Mutations in a minibinder against a UspA domain-containing protein

The target was a UspA domain-containing protein from Chytriomyces confervae.

Target sequence: MLASLELEASSVTTGAGYSAVFQEFVLESENINAAAAPTKRTVAIAVDASQYARHAVHWAIDNYLRPDDLVAFINVRAQVIIPAVGLNGDTSLEYAELAEKGHLEDSKLLLGSFMKLVSQKGFVSKGYSVGGFQQRKHAIVEKCAQLNAHVLICASRGVNAVSRALLGSVSDYCAHHCACPVVVVRPTRKELDAMTVPEHHKYPEAIAVPPSAAVNKI

Starting binder: MTLEEVIEIMKELTEVQEQYVKEAAEDEDGDDPPPFTLKDLVLHKILVIKEFAEENPEEAKKILQ

Computed backbone of the complex, before any changes:
């Protein structure tokens, strides 16, 4: 069950709508069993909509997490870019607001799904939805530092990974720049073979539809 | 705006979508967020149609029948 959501007030409230585009949002779980004891360490887990992120979370549950850990999920939202085509100023502002709202909703659903997953295993968690004007890799490293994370767990690959390279650019950057230990979780060959990737689409094979792009939103 | 302008804008957004698809295919890591999501492109097209209909209610009625 998803915990009550508390939105942090932005410290920057200048300019109409601008601070909302870049605002960080924090989700907190309620876990009755954890309410009596403080958490001992923060385990940061960087997540996206990929099956690799899902695998890394399951790996952490099975192999790394301790009962009194605080699990801090980090998701960096897709950037909202206002294209130059065809909208007047009022409608362009409406577009930016609706797009950011949609990105935030997708991020909250993603974080909520992982928080529910670990809550079912008895872990206390928080979800951090980080604004998307930064590159994802920089935002993850910065958030880990702000949290004083004991460790960062991340997947080896991202949402659209189709190559056989060992590390994506995000995991490689985090391994080089985080102040805390970094665990890069790779699926085994058997686990990779069991993962479903939609490669037989009526569009060119190079196109992948992320799970967060479900048609029924908006 | 006019219907001809709507058509031209839709053509431009289709070109943006095609470029997005090409760039996503070239990002083999899947780590960098694309400049637009497909939902954002759909939202943009919807708002162009909405703006047209608000400015041209009689023409919009004729088209929608």
């Amino acid at each position: 069950m998803l915990a009550s959501l508390e939105l942090e007030a932005s410290s920057v409230t200048t300019g109409a709508g601008y601070s909302a585009v870049f605002q960080e949002f924090v989700l907190e779980s309620e876990n009755i069993n954890a309410a009596a004891a403080p958490t001992k360490r923060t385990v940061a887990i960087a997540v996206d909509a990929s099956q690799y992120a899902r695998h890394a979370v399951h790996w952490a549950i099975d192999n790394y997490l301790r009962p009194d850990d605080l699990v801090a999920f980090i998701n960096v939202r897709a950037q909202v870019i206002i294209p130059a085509v065809g909208l007047n100023g009022d409608t362009s502002l409406e577009y930016a607001e609706l797009a950011e709202k949609g990105h935030l909703e997708d991020s909250k659903l993603l974080l909520g799904s992982f928080m529910k997953l670990v809550s079912q295993k008895g872990f206390v968690s928080k979800g951090y939805s980080v604004g998307g004007f930064q590159q994802r890799k920089h935002a993850i490293v910065e958030k880990c530092a702000q949290l004083n994370a004991h460790v960062l767990i991340c997947a080896s690959r991202g949402v659209n990974a189709v190559s056989r390279a060992l590390l994506g650019s995000v995991s490689d950057y985090c391994a080089h720049h985080c102040a805390c230990p970094v665990v890069v979780v790779r699926p085994t060959r058997k686990e990779l073979d069991a993962m479903t990737v939609p490669e037989h689409h009526k569009y060119p094979e190079a196109i992948a539809v992320p799970p967060s792009a479900a048609v029924n939103k908006i | 705006m006019t219907l001809e302008e709507v058509i031209e804008i839709m053509k431009e957004l289709t070109e943006v979508q095609e470029q997005y698809v090409k760039e996503a295919a070239e990002d083999e890591d899947g780590d960098d967020p694309p400049p637009f999501t497909l939902k954002d492109l759909v939202l943009h097209k919807i708002l162009v149609i909405k703006e047209f209909a608000e400015e041209n209610p009689e023409e919009a009625k004729k088209i929608l029948q």

Binding was never measured, and every structure and effect described here was computed.

1. The first candidate combined D to G at position 32 with P to Q at position 33, and predicted binding was improved. Neither loop position held a steady contact afterwards, and P33 had only grazed target A78. The binder shifted, however, bringing its L13 against target P83 and its Y20 against target I81, while its D31 exchanged target V170 for D48. A more flexible loop may have allowed this fit. Both mutations were kept.

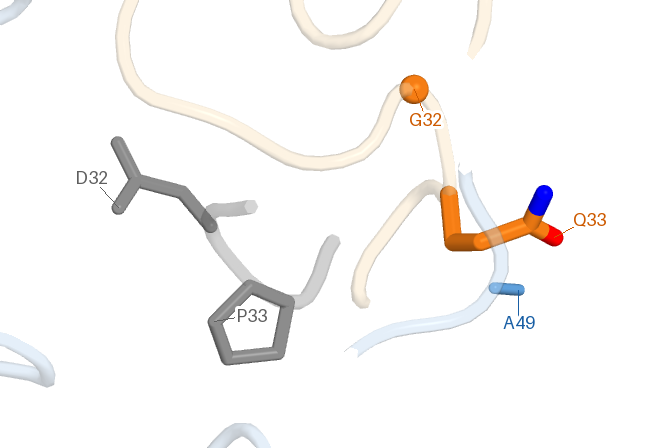
Positions 32 (D to G) and 33 (P to Q) near target A49, with the old binder overlaid on the new pose, old side chains in gray, new ones in orange and target residues in blue. In every panel, a dashed line is a polar contact in that particular model; some don't hold up in repeat predictions, and the text doesn't count them.

2. With E to Q at position 28 and L to T at position 47, predicted binding was greatly reduced. The binder could no longer be placed reliably. E28 had been peripheral, whereas L47, in the second helix, had rested against target L87, T91 and Y95. A small, polar threonine probably covered that patch poorly, although its effect was not isolated. Both mutations were discarded.

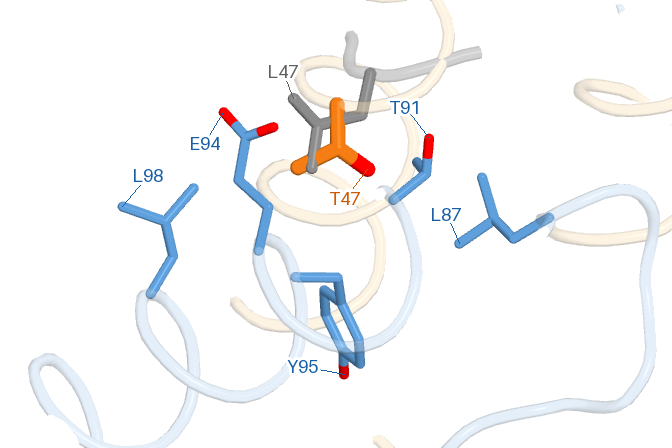
L to T at position 47, with target L87, T91, E94, Y95 and L98.

3. D to E at position 40 and H to Q at position 44 were predicted to destabilize the complex severely. No dependable binding mode emerged, and neither was kept. D40 had hydrogen-bonded to target H103, while H44 had lain against target P83, L87 and Y95 and bonded to the V85 backbone. Lengthening the acid or removing the ring could each have spoiled the fit.

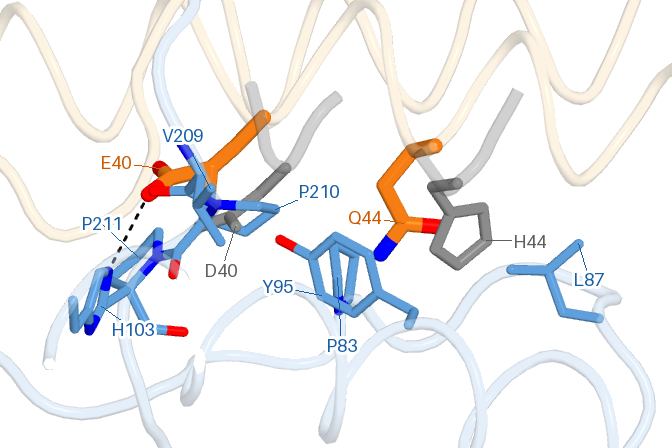
D to E at position 40 and H to Q at position 44, with target residues including P83, L87, Y95 and H103.

4. A candidate carrying I to V at position 9, E to D at position 12, K to E at position 22 and D to S at position 29 was predicted to bind worse. V9 still met target G86, but the shorter D12 lost target V85, and S29 lacked the hydrogen bonds that D29 had made to target S169. Position 22 remained out of contact. The shifted binder gained backbone bonds from its loop but lost the contact of its F36 with target Y95 and the bond from its E51 to target T91. The set was dropped.

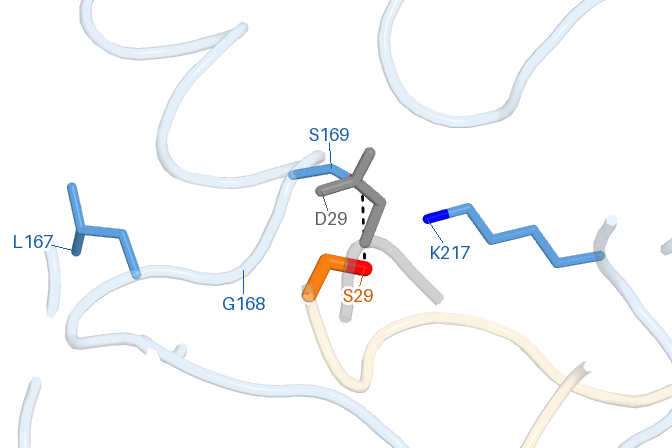
D to S at position 29, with target L167, G168, S169 and K217 and the old binder overlaid on the new pose.

5. Predicted binding was sharply reduced by E to F at position 12, E to I at position 18, E to D at position 28 and H to W at position 44. The complex became too uncertain to interpret, and none was retained. E18 and E28 had made little or no contact, and E12 had touched target V85. Tryptophan may have been too bulky for the space H44 occupied among target P83, L87 and Y95.

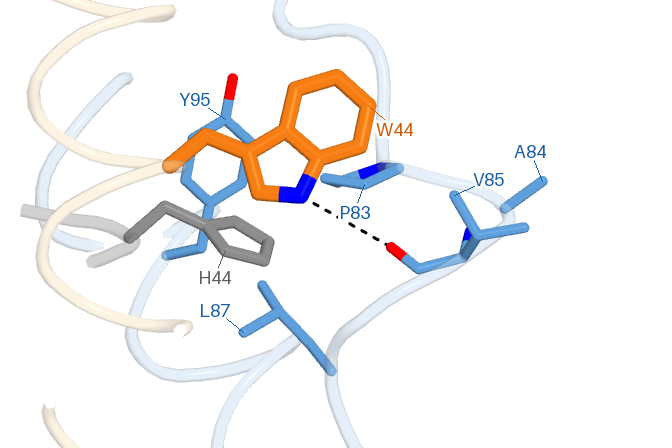
H to W at position 44, with target P83, A84, V85, L87 and Y95.

6. Y to L at position 20, paired with K to M at position 22, was predicted to weaken the complex. Y20 had leaned on target I81, which the shorter leucine did not reach, and position 22 made no steady contact in either form. The binder moved, and its D29 lost side-chain contact with target S169. The long aromatic side chain may have helped to seat the first helix. The pair was set aside.

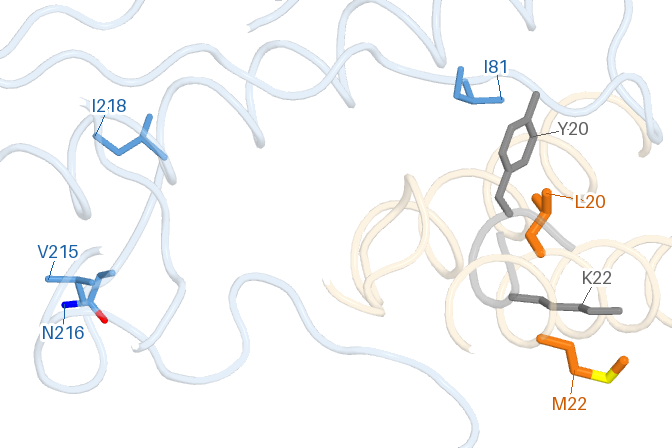
Y to L at position 20 and K to M at position 22, with target I81, V215, N216 and I218.

7. The combination of K to V at position 22, D to M at position 29, G to D at position 30 and F to K at position 36 was predicted to bind far worse. It yielded no credible placement and was discarded. Methionine could not reproduce the hydrogen bonds of D29 to target S169, and lysine put a charge where F36 had covered target P83 and Y95. Either could explain the loss, as could restricting the flexible backbone at G30.

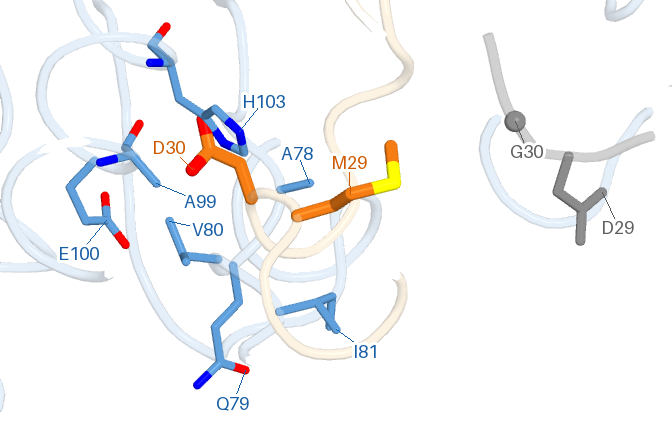
D to M at position 29 and G to D at position 30, with the candidate overlaid on the earlier pose and target residues including A78, I81, A99 and H103.

8. With K to F at position 22 and H to N at position 44, predicted binding was reduced. The binder's position was again unresolved, and both were dropped. K22 had made no steady contact, so suspicion fell on asparagine. Like glutamine in candidate 3, it offered hydrogen bonding but no ring to lay against target P83, L87 and Y95.

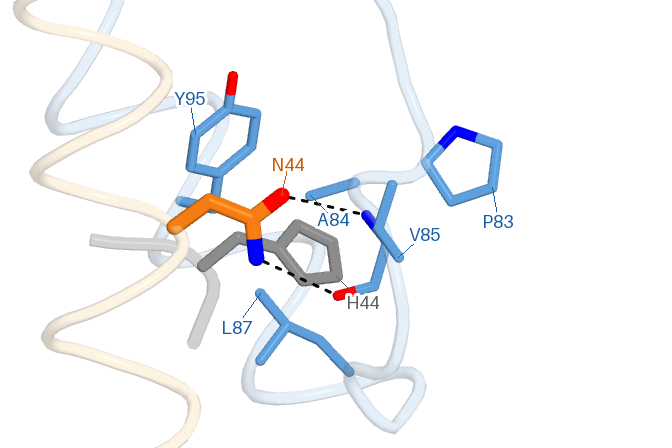
H to N at position 44, with target P83, A84, V85, L87 and Y95.

9. H to Y at position 44 and E to Q at position 51 greatly improved predicted binding. Y44 preserved the histidine's contacts, added packing with target V85, and hydrogen-bonded to the target backbone at P83 as well as V85. Q51 retained the glutamate's bonds to target T91 and the N88 backbone, added bonds to the G86 backbone and N88 side chain, and lay against L87. Both residues appeared suited to a target loop that exposed backbone groups beside nonpolar side chains. This became the best design so far.

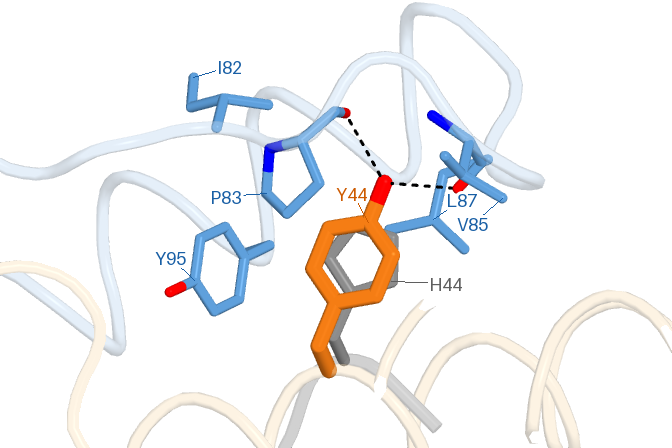
H to Y at position 44, with target I82, P83, V85, L87 and Y95.

10. P to I at position 35 and F to D at position 36 gave a candidate predicted to bind worse. P35 had rested on target I81 and F36 on target P83, and both contacts disappeared as the binder shifted. D36 lay instead against target A78 and near target D106, whose like charge probably repelled it. Neither mutation was kept.

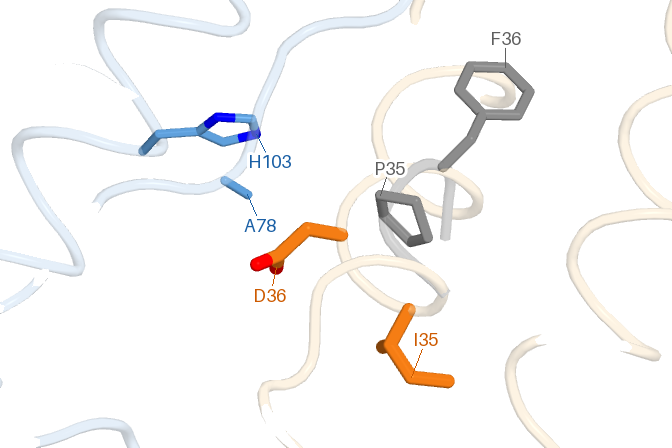
P to I at position 35 and F to D at position 36, with target A78 and H103 and the old binder overlaid on the new pose.

11. After E to K at position 18 and P to I at position 34, predicted binding was essentially unchanged. Position 18 stayed out of contact, and I34 only brushed target A78. Binder Q33 gained contact with A78 and a bond to the target V76 backbone, while binder Q51 lost packing with target N88. The best design so far stood.

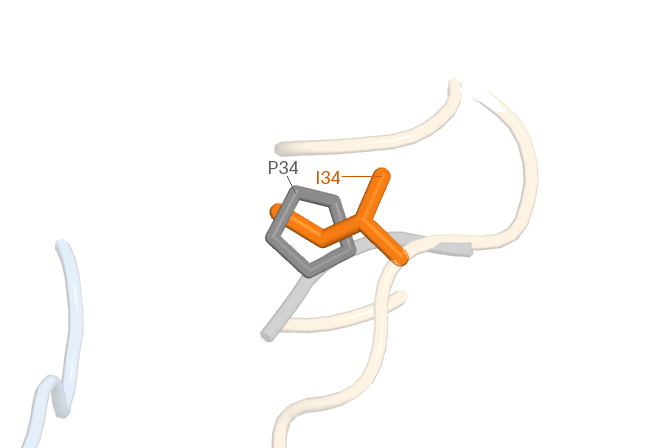
P to I at position 34, with no target residue near enough to be drawn.

12. D to E at position 40 together with L to F at position 43 reduced predicted binding drastically. No trustworthy complex was obtained, and the pair was discarded. L43 had fitted among target Y95, L98 and A99, where phenylalanine may have been too large. Glutamate may also have overreached the bond that D40 made to target H103, but here, as in candidate 3, it was not tested alone.

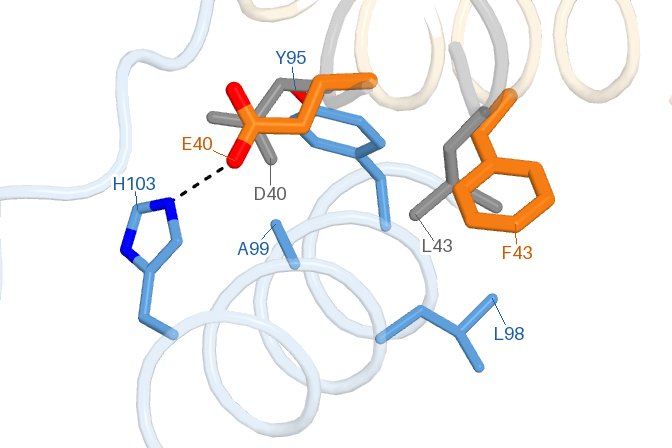
D to E at position 40 and L to F at position 43, with target Y95, L98, A99 and H103.

13. K to G at position 39 and Q to E at position 51 were predicted to destabilize the complex. Glycine removed the salt bridge to target D106 and may have loosened the second helix. E51 only skimmed target L87, N88 and T91, losing the glutamine's hydrogen bonds, and binder Y44 lost its bond to the target P83 backbone. K39 and Q51 were retained.

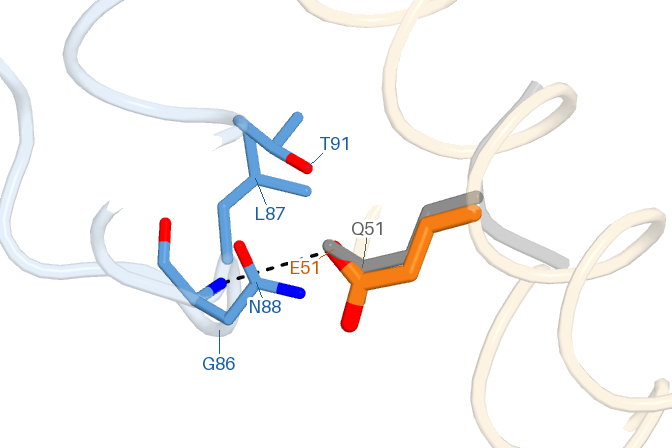
Q to E at position 51, with target G86, L87, N88 and T91.

14. Predicted binding was much reduced with Q to L at position 33, Y to F at position 44, L to I at position 47 and V to A at position 48. F44 kept most of the ring's packing but, lacking a hydroxyl, made no bonds to the target backbone. In the shifted complex, I47 lost target L87 and A48 hardly reached it, while position 33 remained marginal. The hold on the target loop thus seemed to weaken in several places at once. All were dropped.

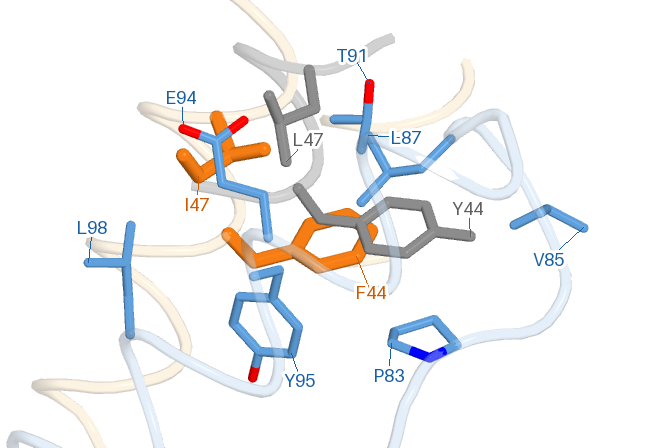
Y to F at position 44 and L to I at position 47, with target P83, V85, L87, T91, E94, Y95 and L98.

15. A candidate with D to V at position 27 and L to K at position 47 was predicted to bind far worse. D27 had made only a glancing contact with target R157, which valine lost. K47 formed a salt bridge with target E94 but gave up target L87 and Y95, and the binder moved, parting its Y20 from target I81. The charge pair apparently could not replace leucine's nonpolar packing, and neither mutation was kept.

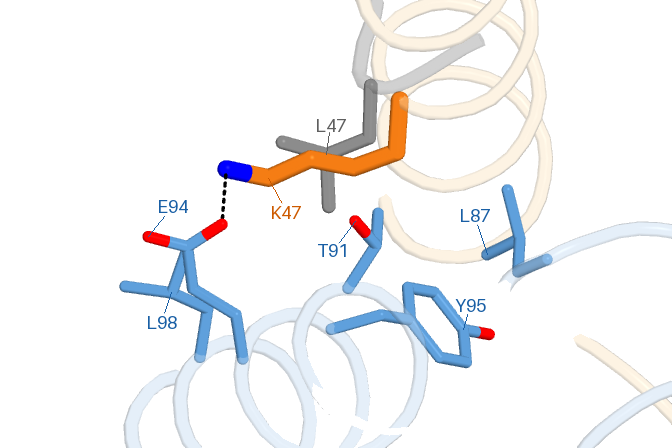
L to K at position 47, with target L87, T91, E94, Y95 and L98.

16. I to A at position 9 and Q to E at position 51 reduced predicted binding. Alanine lost target G86 and scarcely reached target V85. E51 bonded to target N88 and T91 but not to the loop backbone, and binder Y44 lost its backbone bonds too. Together with candidate 13, this suggested a preference for glutamine, whose amide can donate hydrogen bonds to backbone carbonyls as glutamate cannot. The pair was discarded.

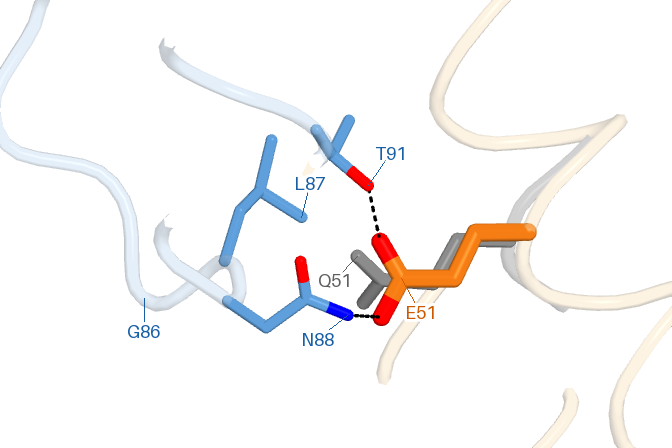
Q to E at position 51, with target G86, L87, N88 and T91.

17. With I to T at position 9, E to F at position 12, V to L at position 16 and P to I at position 34, predicted binding was improved. T9 met target V85 rather than G86, F12 replaced glutamate against V85, and L16 reached target P83, which valine had not. Binder M1 also gained target G86. I34 and the new contacts of binder Q33 had appeared without benefit in candidate 11, so fuller nonpolar cover from the first helix was the likelier cause. The earlier loss with F12 in candidate 5 may therefore have come from the accompanying mutations. All four were kept.

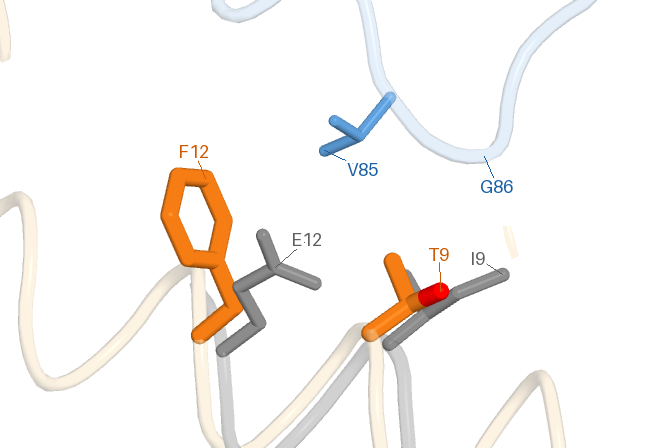
I to T at position 9 and E to F at position 12, with target V85 and G86.

Candidate 17, which also carried the mutations of candidates 1 and 9, was the best overall. Its modelled interface was confident, and it was predicted to bind far better than the starting design.

Final binder: MTLEEVIETMKFLTELQEQYVKEAAEDEDGDGQIPFTLKDLVLYKILVIKQFAEENPEEAKKILQ

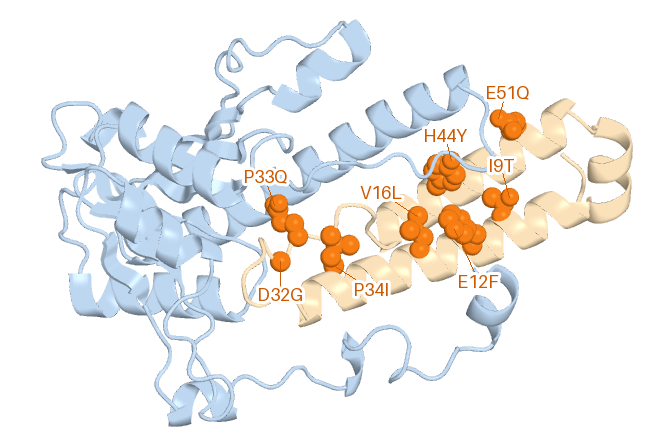
The final complex, with the target in pale blue, the binder in pale orange and side chains that differ from the start as orange spheres.

The predictions favored a binder that enclosed the target loop from I81 to N88 and covered the adjoining helix around Y95. At the centre they favored tyrosine at binder position 44, with a ring for packing and a hydroxyl for the target backbone, and glutamine at 51 to bond with target G86 and N88. Around these, they favored medium-sized aliphatic residues on the second helix (L43, L47 and V48) and nonpolar cover of target I81, P83 and V85 by binder F12, L13, L16, Y20, P35 and F36. The favored polar partners were binder K39 for target D106, D40 for target H103 and D29 for target S169.

Since mutations were always combined, individual preferences remained inferences. Predicted binding was poorer in candidates with a charge at binder position 36 or 47, threonine or isoleucine at 47, glutamate at 40, phenylalanine at 43, or a return to glutamate at 51. The same held for leucine at 20, serine or methionine at 29 and glycine at 39. At position 44, the predictions argued against the ringless amides, the bulkier tryptophan, and phenylalanine with its missing hydroxyl.